# Substitutions in an antibody Fv against an AlpA family phage regulatory protein

The target was an AlpA family phage regulatory protein from Gammaproteobacteria (residues written without a prefix): MSSLSEMAKRLGVSRMTLSHYANGTRGMGNFPKPVAGVLSGSVLYAWHEVADWLYQQNKISQPDYDVAKAAGAF

The starting Fv (H: for heavy, L: for light, each chain numbered sequentially) was: VH: EVQLVQSGAEVKKPGSSVKVSCKASGYTFTDSLIHWVRQAPGQGLEWIGEISPVKGNTNYNQKFKDRATLTVDKSTSTAYMELSSLRSEDTAVYYCARGEWIGTLRTVLDIWGQGTLVTVSS VL: DIQMTQSPSSVSASVGDRVTITCKASQGIYDDLAWYQQKPGKSPKLLIYAGNNLASGVPSRFSDSGSGTDFTLTISSLQPEDFATYFCQQYFNLPWTFGGGTKVEIK

A model of the two together, with the target as the first chain:
């Protein structure tokens, strides 16, 4: 499980950039729902679900997706 | 040398369809997205959509969603744009362009095809 | 959709002049802006992307400034080969949108 900040660091982008996808201001919608921490305010996601979504939205290259998928398996 | 070479000009009647081809050479076709952009005579540029050659994933400008179809043939390194239900307002030069990655989550249109004039008249 | 407003629509200038072209986005786009040059009868050519990155082979007389909503393309010393129409384009969010263009005429 990963925060937006942790995923943004993995992607080499700002947290704000990724937050725009999560809140629906960017992309074509249906960003993965949080898997934990909604009530506590420490919102967490499944990294592989986010990576899959970016890939389907044409927002991540094939090499970067392959790396993201391998990291998720580790 | 990286090139995108498009099919020749077409004259179409209203209500028909057109399919424009875009053959890529000089790079690995599956490494980059293919975008389609049109330009009416003397006018600005309008984005139609994009396609990933790897899985065929598409994003369309909603204006064209019901009429445009983007496809690829990986075996010939060729992308296609089909526009149906043509109207006179669809008269334009249609370009394909390579969406090249500039880091993560961002692409730019770094190589463009020569353009295909599609004229729609009765 | 993010609207890109480009000005002026045309400019006449002499060889050696400094030319500036502005582009305004209807919302913040960070530095997700590109500039293209299009000569008559030709396809667009990428000039600048991501704020200050010149595309391969683009002369250093071309520069970009700005971020957020307000961007400026500058040609520091206009050359005869710079007669063209220039477009800005945002790639912050879909659909990708272009400015209306600025025609630079050499007189």

All structures were computed, so every effect on binding is a prediction, not a measurement.

## Step 1: H:S52->L, H:N59->I, H:L105->D, L:N93->D

H:S52 grazed N58, while H:L105 sat against V13, L54 and K59. H:N59 hydrogen-bonded to the backbone of Q57, and L:N93 to that of T25 and G27.

The modelled interface deteriorated sharply, leaving no reliable pose. Putting a charge among hydrophobic side chains was a plausible cause, though any of the four substitutions could have contributed.

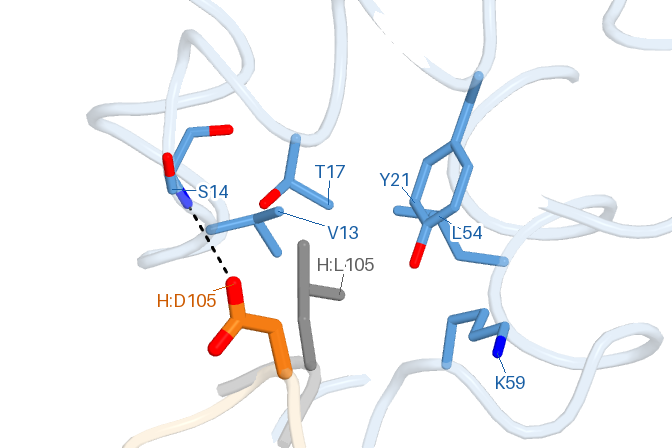
H:L105->D near V13, L54 and K59, with the old side chain gray, the new one orange and target residues blue. Only one of the repeated predictions is pictured each time, with dashes for its possible hydrogen bonds; the description keeps to bonds found in a majority of the models.

## Step 2: H:V54->Y, H:N57->D, H:W101->Y

H:V54 touched Q62, H:N57 hydrogen-bonded to the Y55 backbone, and H:W101 lay along K59, I60 and S61.

Compared with the parent, the modelled interface deteriorated. Both tyrosines kept the old packing, and H:Y101 added hydrogen bonds to the target backbone. H:D57, however, lost the Y55 bond, perhaps because aspartate's side chain cannot donate to a carbonyl.

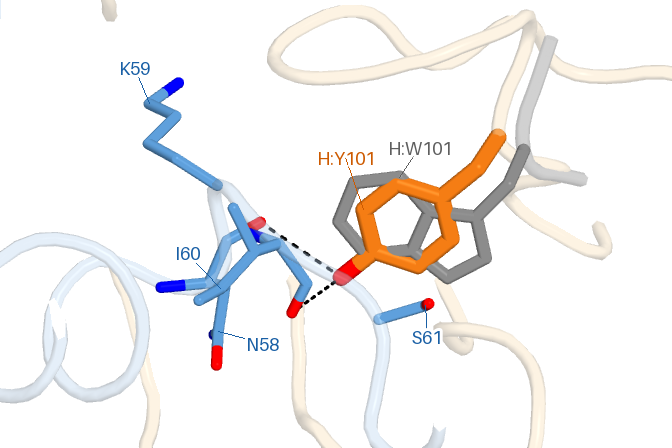
H:W101->Y beside N58, K59, I60 and S61.

## Step 3: H:E50->T, H:K55->Y, H:N57->L, H:W101->M

H:E50 brushed Q57 and N58, H:K55 and H:N57 both engaged Y55, and H:W101 covered K59 through S61.

A large deterioration followed, and the Fv could not be placed with confidence. Removing both a broad aromatic ring and a hydrogen-bonding amide may have left this stretch poorly held.

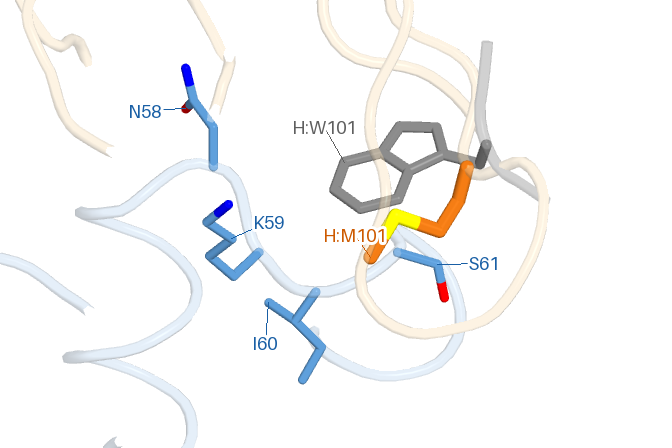
H:W101->M with N58, K59, I60 and S61.

## Step 4: H:S52->G, H:N59->D, H:L105->R, L:N93->I

H:S52 lay near N58, both asparagines bonded to the target backbone, and H:L105 contacted V13, L54 and K59.

The modelled interface deteriorated badly, with no trustworthy pose to inspect. As in step 1, both amides were gone and the leucine had given way to a charge, either of which might explain it.

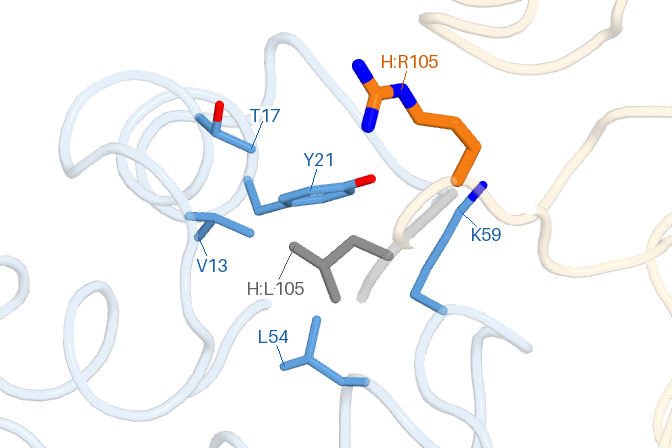
H:L105->R laid onto the parent's pose, near V13, Y21, L54 and K59.

## Step 5: H:S52->N, H:G103->S, L:Y30->D

H:S52 only skimmed N58, H:G103 had no stable target contact, and L:Y30 hydrogen-bonded to H20.

The modelled interface improved, and this became the parent. H:N52 lightly touched Y55 and N58, H:S103 stayed unengaged, and L:D30 grazed R26. Elsewhere, H:T104 gained packing against V13 and I60, H:L105 traded L54 for Y21, and L:N93 lost T25 and R26. The repacking or the acid near R26 may have helped, but the contacts gave no clear answer.

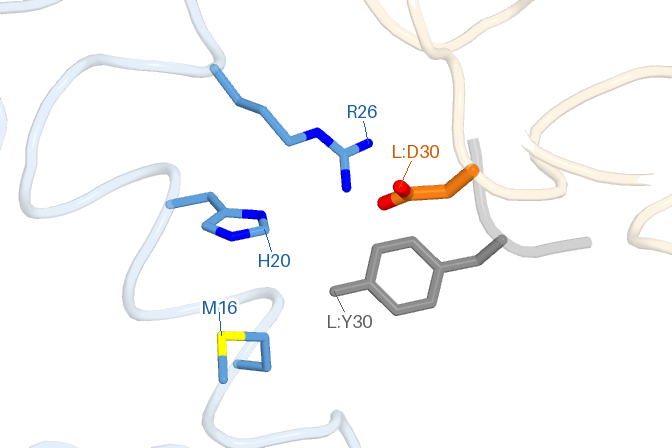
L:Y30->D near M16, H20 and R26.

## Step 6: H:V54->K, H:T58->S, H:T104->A

H:V54 rested on Q62, H:T58 brushed N58, and H:T104 met L11, V13 and I60.

Here the modelled interface deteriorated. H:K54 still reached Q62, but H:A104 kept only L11, the H:N57 hydrogen bonds rearranged, and L:L94 left M28. Reduced hydrophobic packing, with too little in return, was a possible reason.

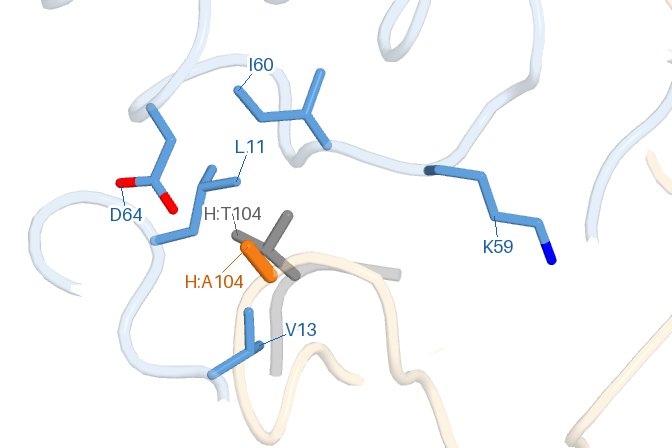
H:T104->A among L11, V13, I60 and D64.

## Step 7: H:K55->I, H:T104->A, L:L94->D

In the parent, H:K55 leaned on Y55, H:T104 on L11, V13 and I60, and L:L94 on M28.

This combination improved the modelled interface and was carried forward. H:I55 kept Y55, while H:A104 touched L11 and D64 and paired backbone to backbone with S61. Both L:D94 and H:E50 formed salt bridges with K59. Since the alanine had also appeared in step 6, the charge pairing was a likelier explanation, though it was not isolated.

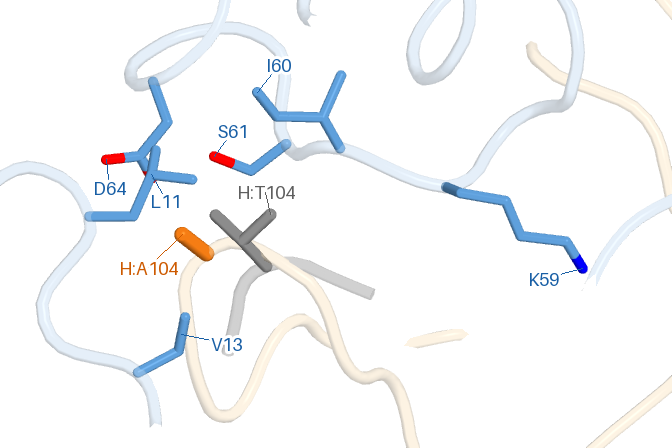
H:T104->A with L11, K59, S61 and D64.

## Step 8: H:V54->K, H:T58->S, H:R106->Q, L:Y91->I

H:V54 contacted Q62 and H:T58 skimmed N58. Neither H:R106 nor L:Y91 touched the target consistently.

The modelled interface improved, giving a new parent. H:K54 and H:S58 kept the old contacts, while H:Q106 and L:I91 just reached R26. Such small differences explained little, although removing a positive charge near R26 may have eased repulsion.

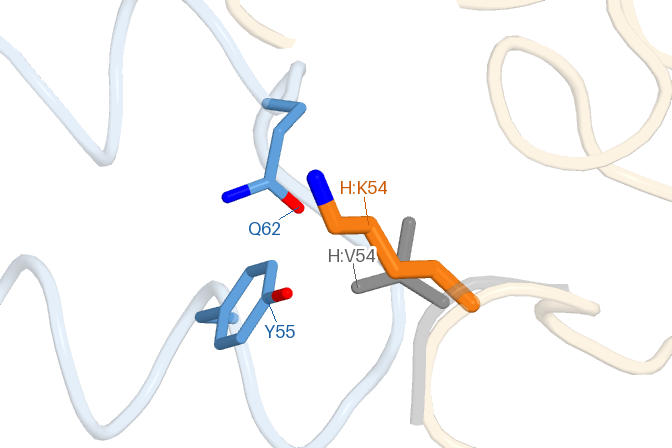
H:V54->K beside Y55 and Q62.

## Step 9: H:E50->H, H:N52->Q, L:F92->Q

H:E50 paired with K59, H:N52 grazed Y55 and N58, and L:F92 nestled against H20, T25 and R26.

With these substitutions, the modelled interface deteriorated. H:H50 and H:Q52 hydrogen-bonded to N58, the latter also to Y55, but L:Q92 retained only R26. The new bonds apparently did not repay the lost salt bridge and aromatic packing.

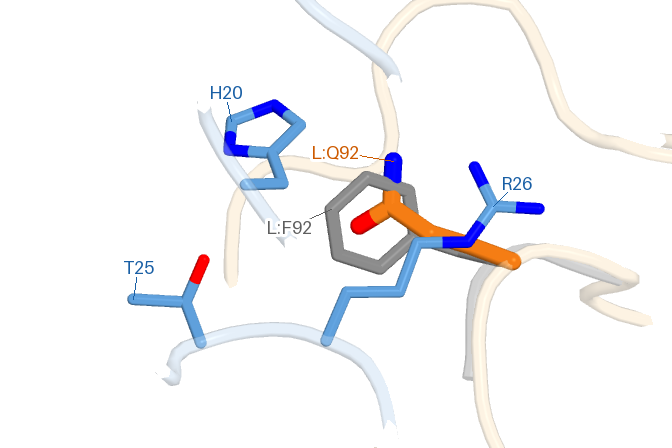
L:F92->Q against H20, T25 and R26.

## Step 10: H:N52->I, H:W101->Y, H:L105->V

H:N52 lay near Y55 and N58, and H:W101 covered K59 through S61. H:L105 now sat among L11, V13, T17, L18 and I60.

The deterioration was severe, and no dependable pose emerged. Shrinking two CDR-H3 packing residues together probably removed too much contact surface.

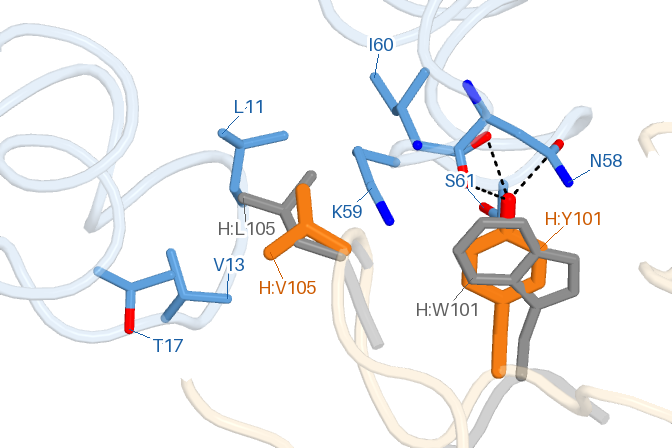
H:L105->V and H:W101->Y near L11, V13, K59 and I60.

## Step 11: H:N57->Y, L:D30->T, L:F92->N

H:N57 hydrogen-bonded to Q56 and L:D30 to H20, while L:F92 covered H20, T25 and R26.

The modelled interface deteriorated markedly. H:Y57 touched Q56 without bonding to it, L:T30 hardly reached H20, and L:N92 kept only its backbone bond to R26. Losses on both chains likely added up.

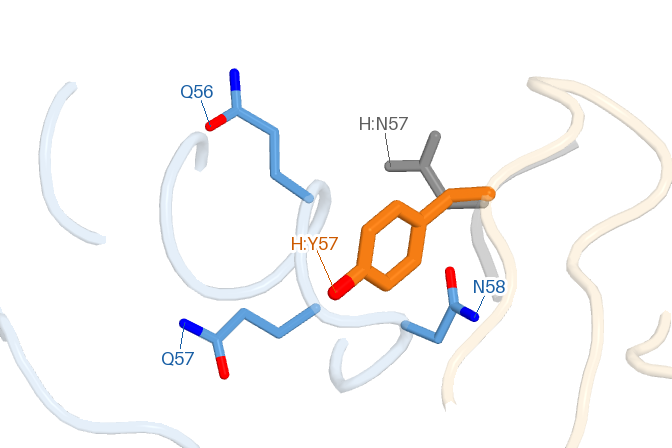
H:N57->Y alongside Q56, Q57 and N58.

## Step 12: H:E50->T, H:L105->V, L:F92->I

H:E50 bridged to K59, H:L105 filled the patch around V13, and L:F92 spanned H20, T25 and R26.

The result was a far poorer modelled interface. H:T50 lost K59, H:V105 reached only L11 and V13, and L:I92 only R26. The salt bridge from L:D32 to R26 also disappeared. Hydrophobicity alone seemed insufficient without the original reach and shape.

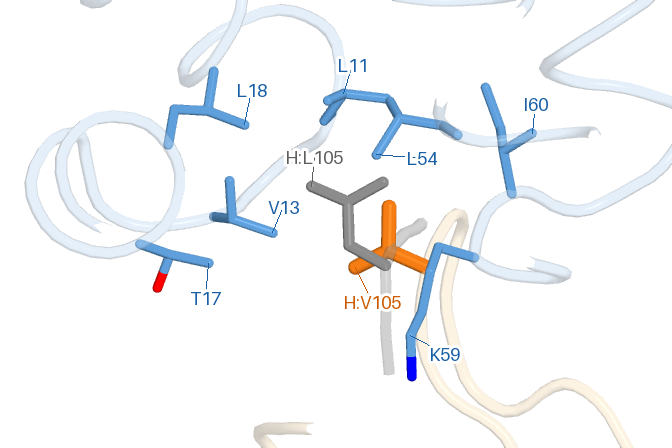
H:L105->V amid L11, V13, T17, L18 and I60.

## Step 13: H:S58->T, H:A104->V, L:F92->W, L:N93->D

H:S58 brushed N58, and H:A104 shared a backbone bond with S61. L:F92 lay on H20, T25 and R26, and L:N93 bonded to the T25 and G27 backbone.

The modelled interface deteriorated steeply. H:V104 gained V13 and I60 but lost the S61 bond, neither L:W92 nor L:D93 held T25, and H:E50 lost K59. The added bulk may have shifted the fit.

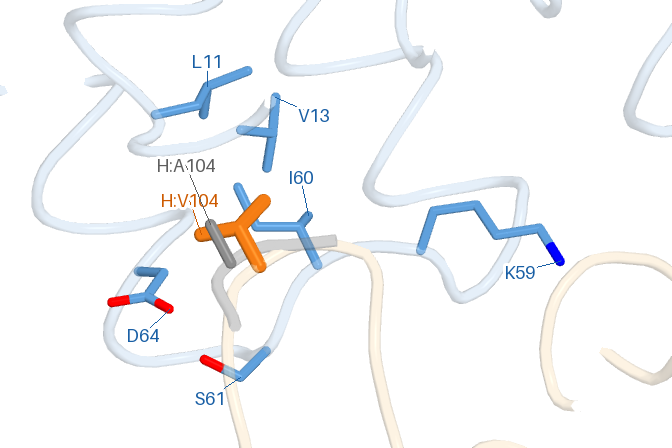
H:A104->V near L11, V13, I60, S61 and D64.

## Step 14: H:I55->F, L:F92->D, L:N93->M

H:I55 touched Y55, while L:F92 and L:N93 together held H20 and the loop from T25 to G27.

This set made the modelled interface much worse. H:F55 kept Y55. L:D92 gave up the ring's packing and bonded to H20, which L:D30 released, and L:M93 touched H20 and T25 without hydrogen bonds. A looser hold on the loop was the probable cost.

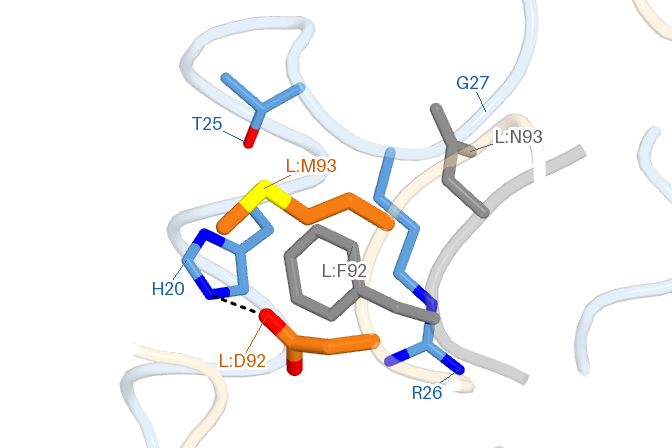
L:F92->D and L:N93->M beside H20, T25, R26 and G27.

## Step 15: H:I55->R, H:W101->F, L:F92->E

H:I55 rested against Y55, H:W101 against K59 through S61, and L:F92 against H20, T25 and R26.

The modelled interface deteriorated greatly, although H:R55 bonded to the Y55 backbone, H:F101 kept its partners, and L:E92 formed a salt bridge with R26. The bonds from H:N57 to the Q56 side chain and from L:D30 to H20 were lost. The new polar contacts may not have offset the smaller aromatic surface and the cost of desolvating charges.

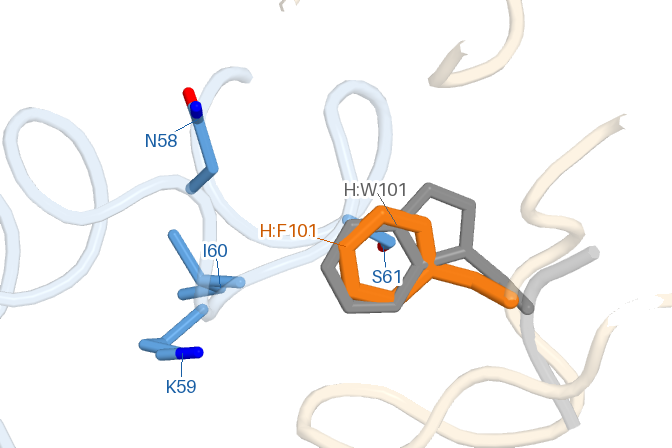
H:W101->F next to N58, K59, I60 and S61.

## The resulting design and what the predictions favored

The best design came from step 8 and carried the substitutions of steps 5, 7 and 8. Its modelled interface was confidently predicted and much improved over the start: VH: EVQLVQSGAEVKKPGSSVKVSCKASGYTFTDSLIHWVRQAPGQGLEWIGEINPKIGNSNYNQKFKDRATLTVDKSTSTAYMELSSLRSEDTAVYYCARGEWISALQTVLDIWGQGTLVTVSS VL: DIQMTQSPSSVSASVGDRVTITCKASQGIDDDLAWYQQKPGKSPKLLIYAGNNLASGVPSRFSDSGSGTDFTLTISSLQPEDFATYFCQQIFNDPWTFGGGTKVEIK

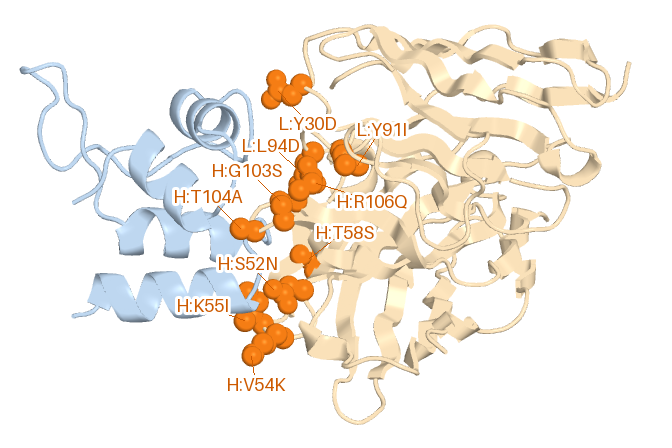
The final complex, with the target pale blue, the binder pale orange and side chains that differ from the start as orange spheres.

Because substitutions always came in groups, preferences at single positions remained inferences. On the heavy chain, the predictions favored a large aromatic at H:W101 over K59 through S61, and leucine at H:L105 in the patch around L11, V13 and I60. Small H:A104 fitted when accompanied by acids at H:E50 and L:D94, both paired with K59. Amides at H:N57 and H:N59 suited the backbone of Q56 and Q57.

On the light chain, they favored a phenyl ring at L:F92, an amide at L:N93 for the T25 and G27 backbone, and acids at L:D30 and L:D32 facing H20 and R26.

The changes to avoid were charging or shortening H:L105, shrinking H:W101, replacing L:F92, and giving up backbone-binding amides. Extra polar contacts did not rescue variants that had lost this packing.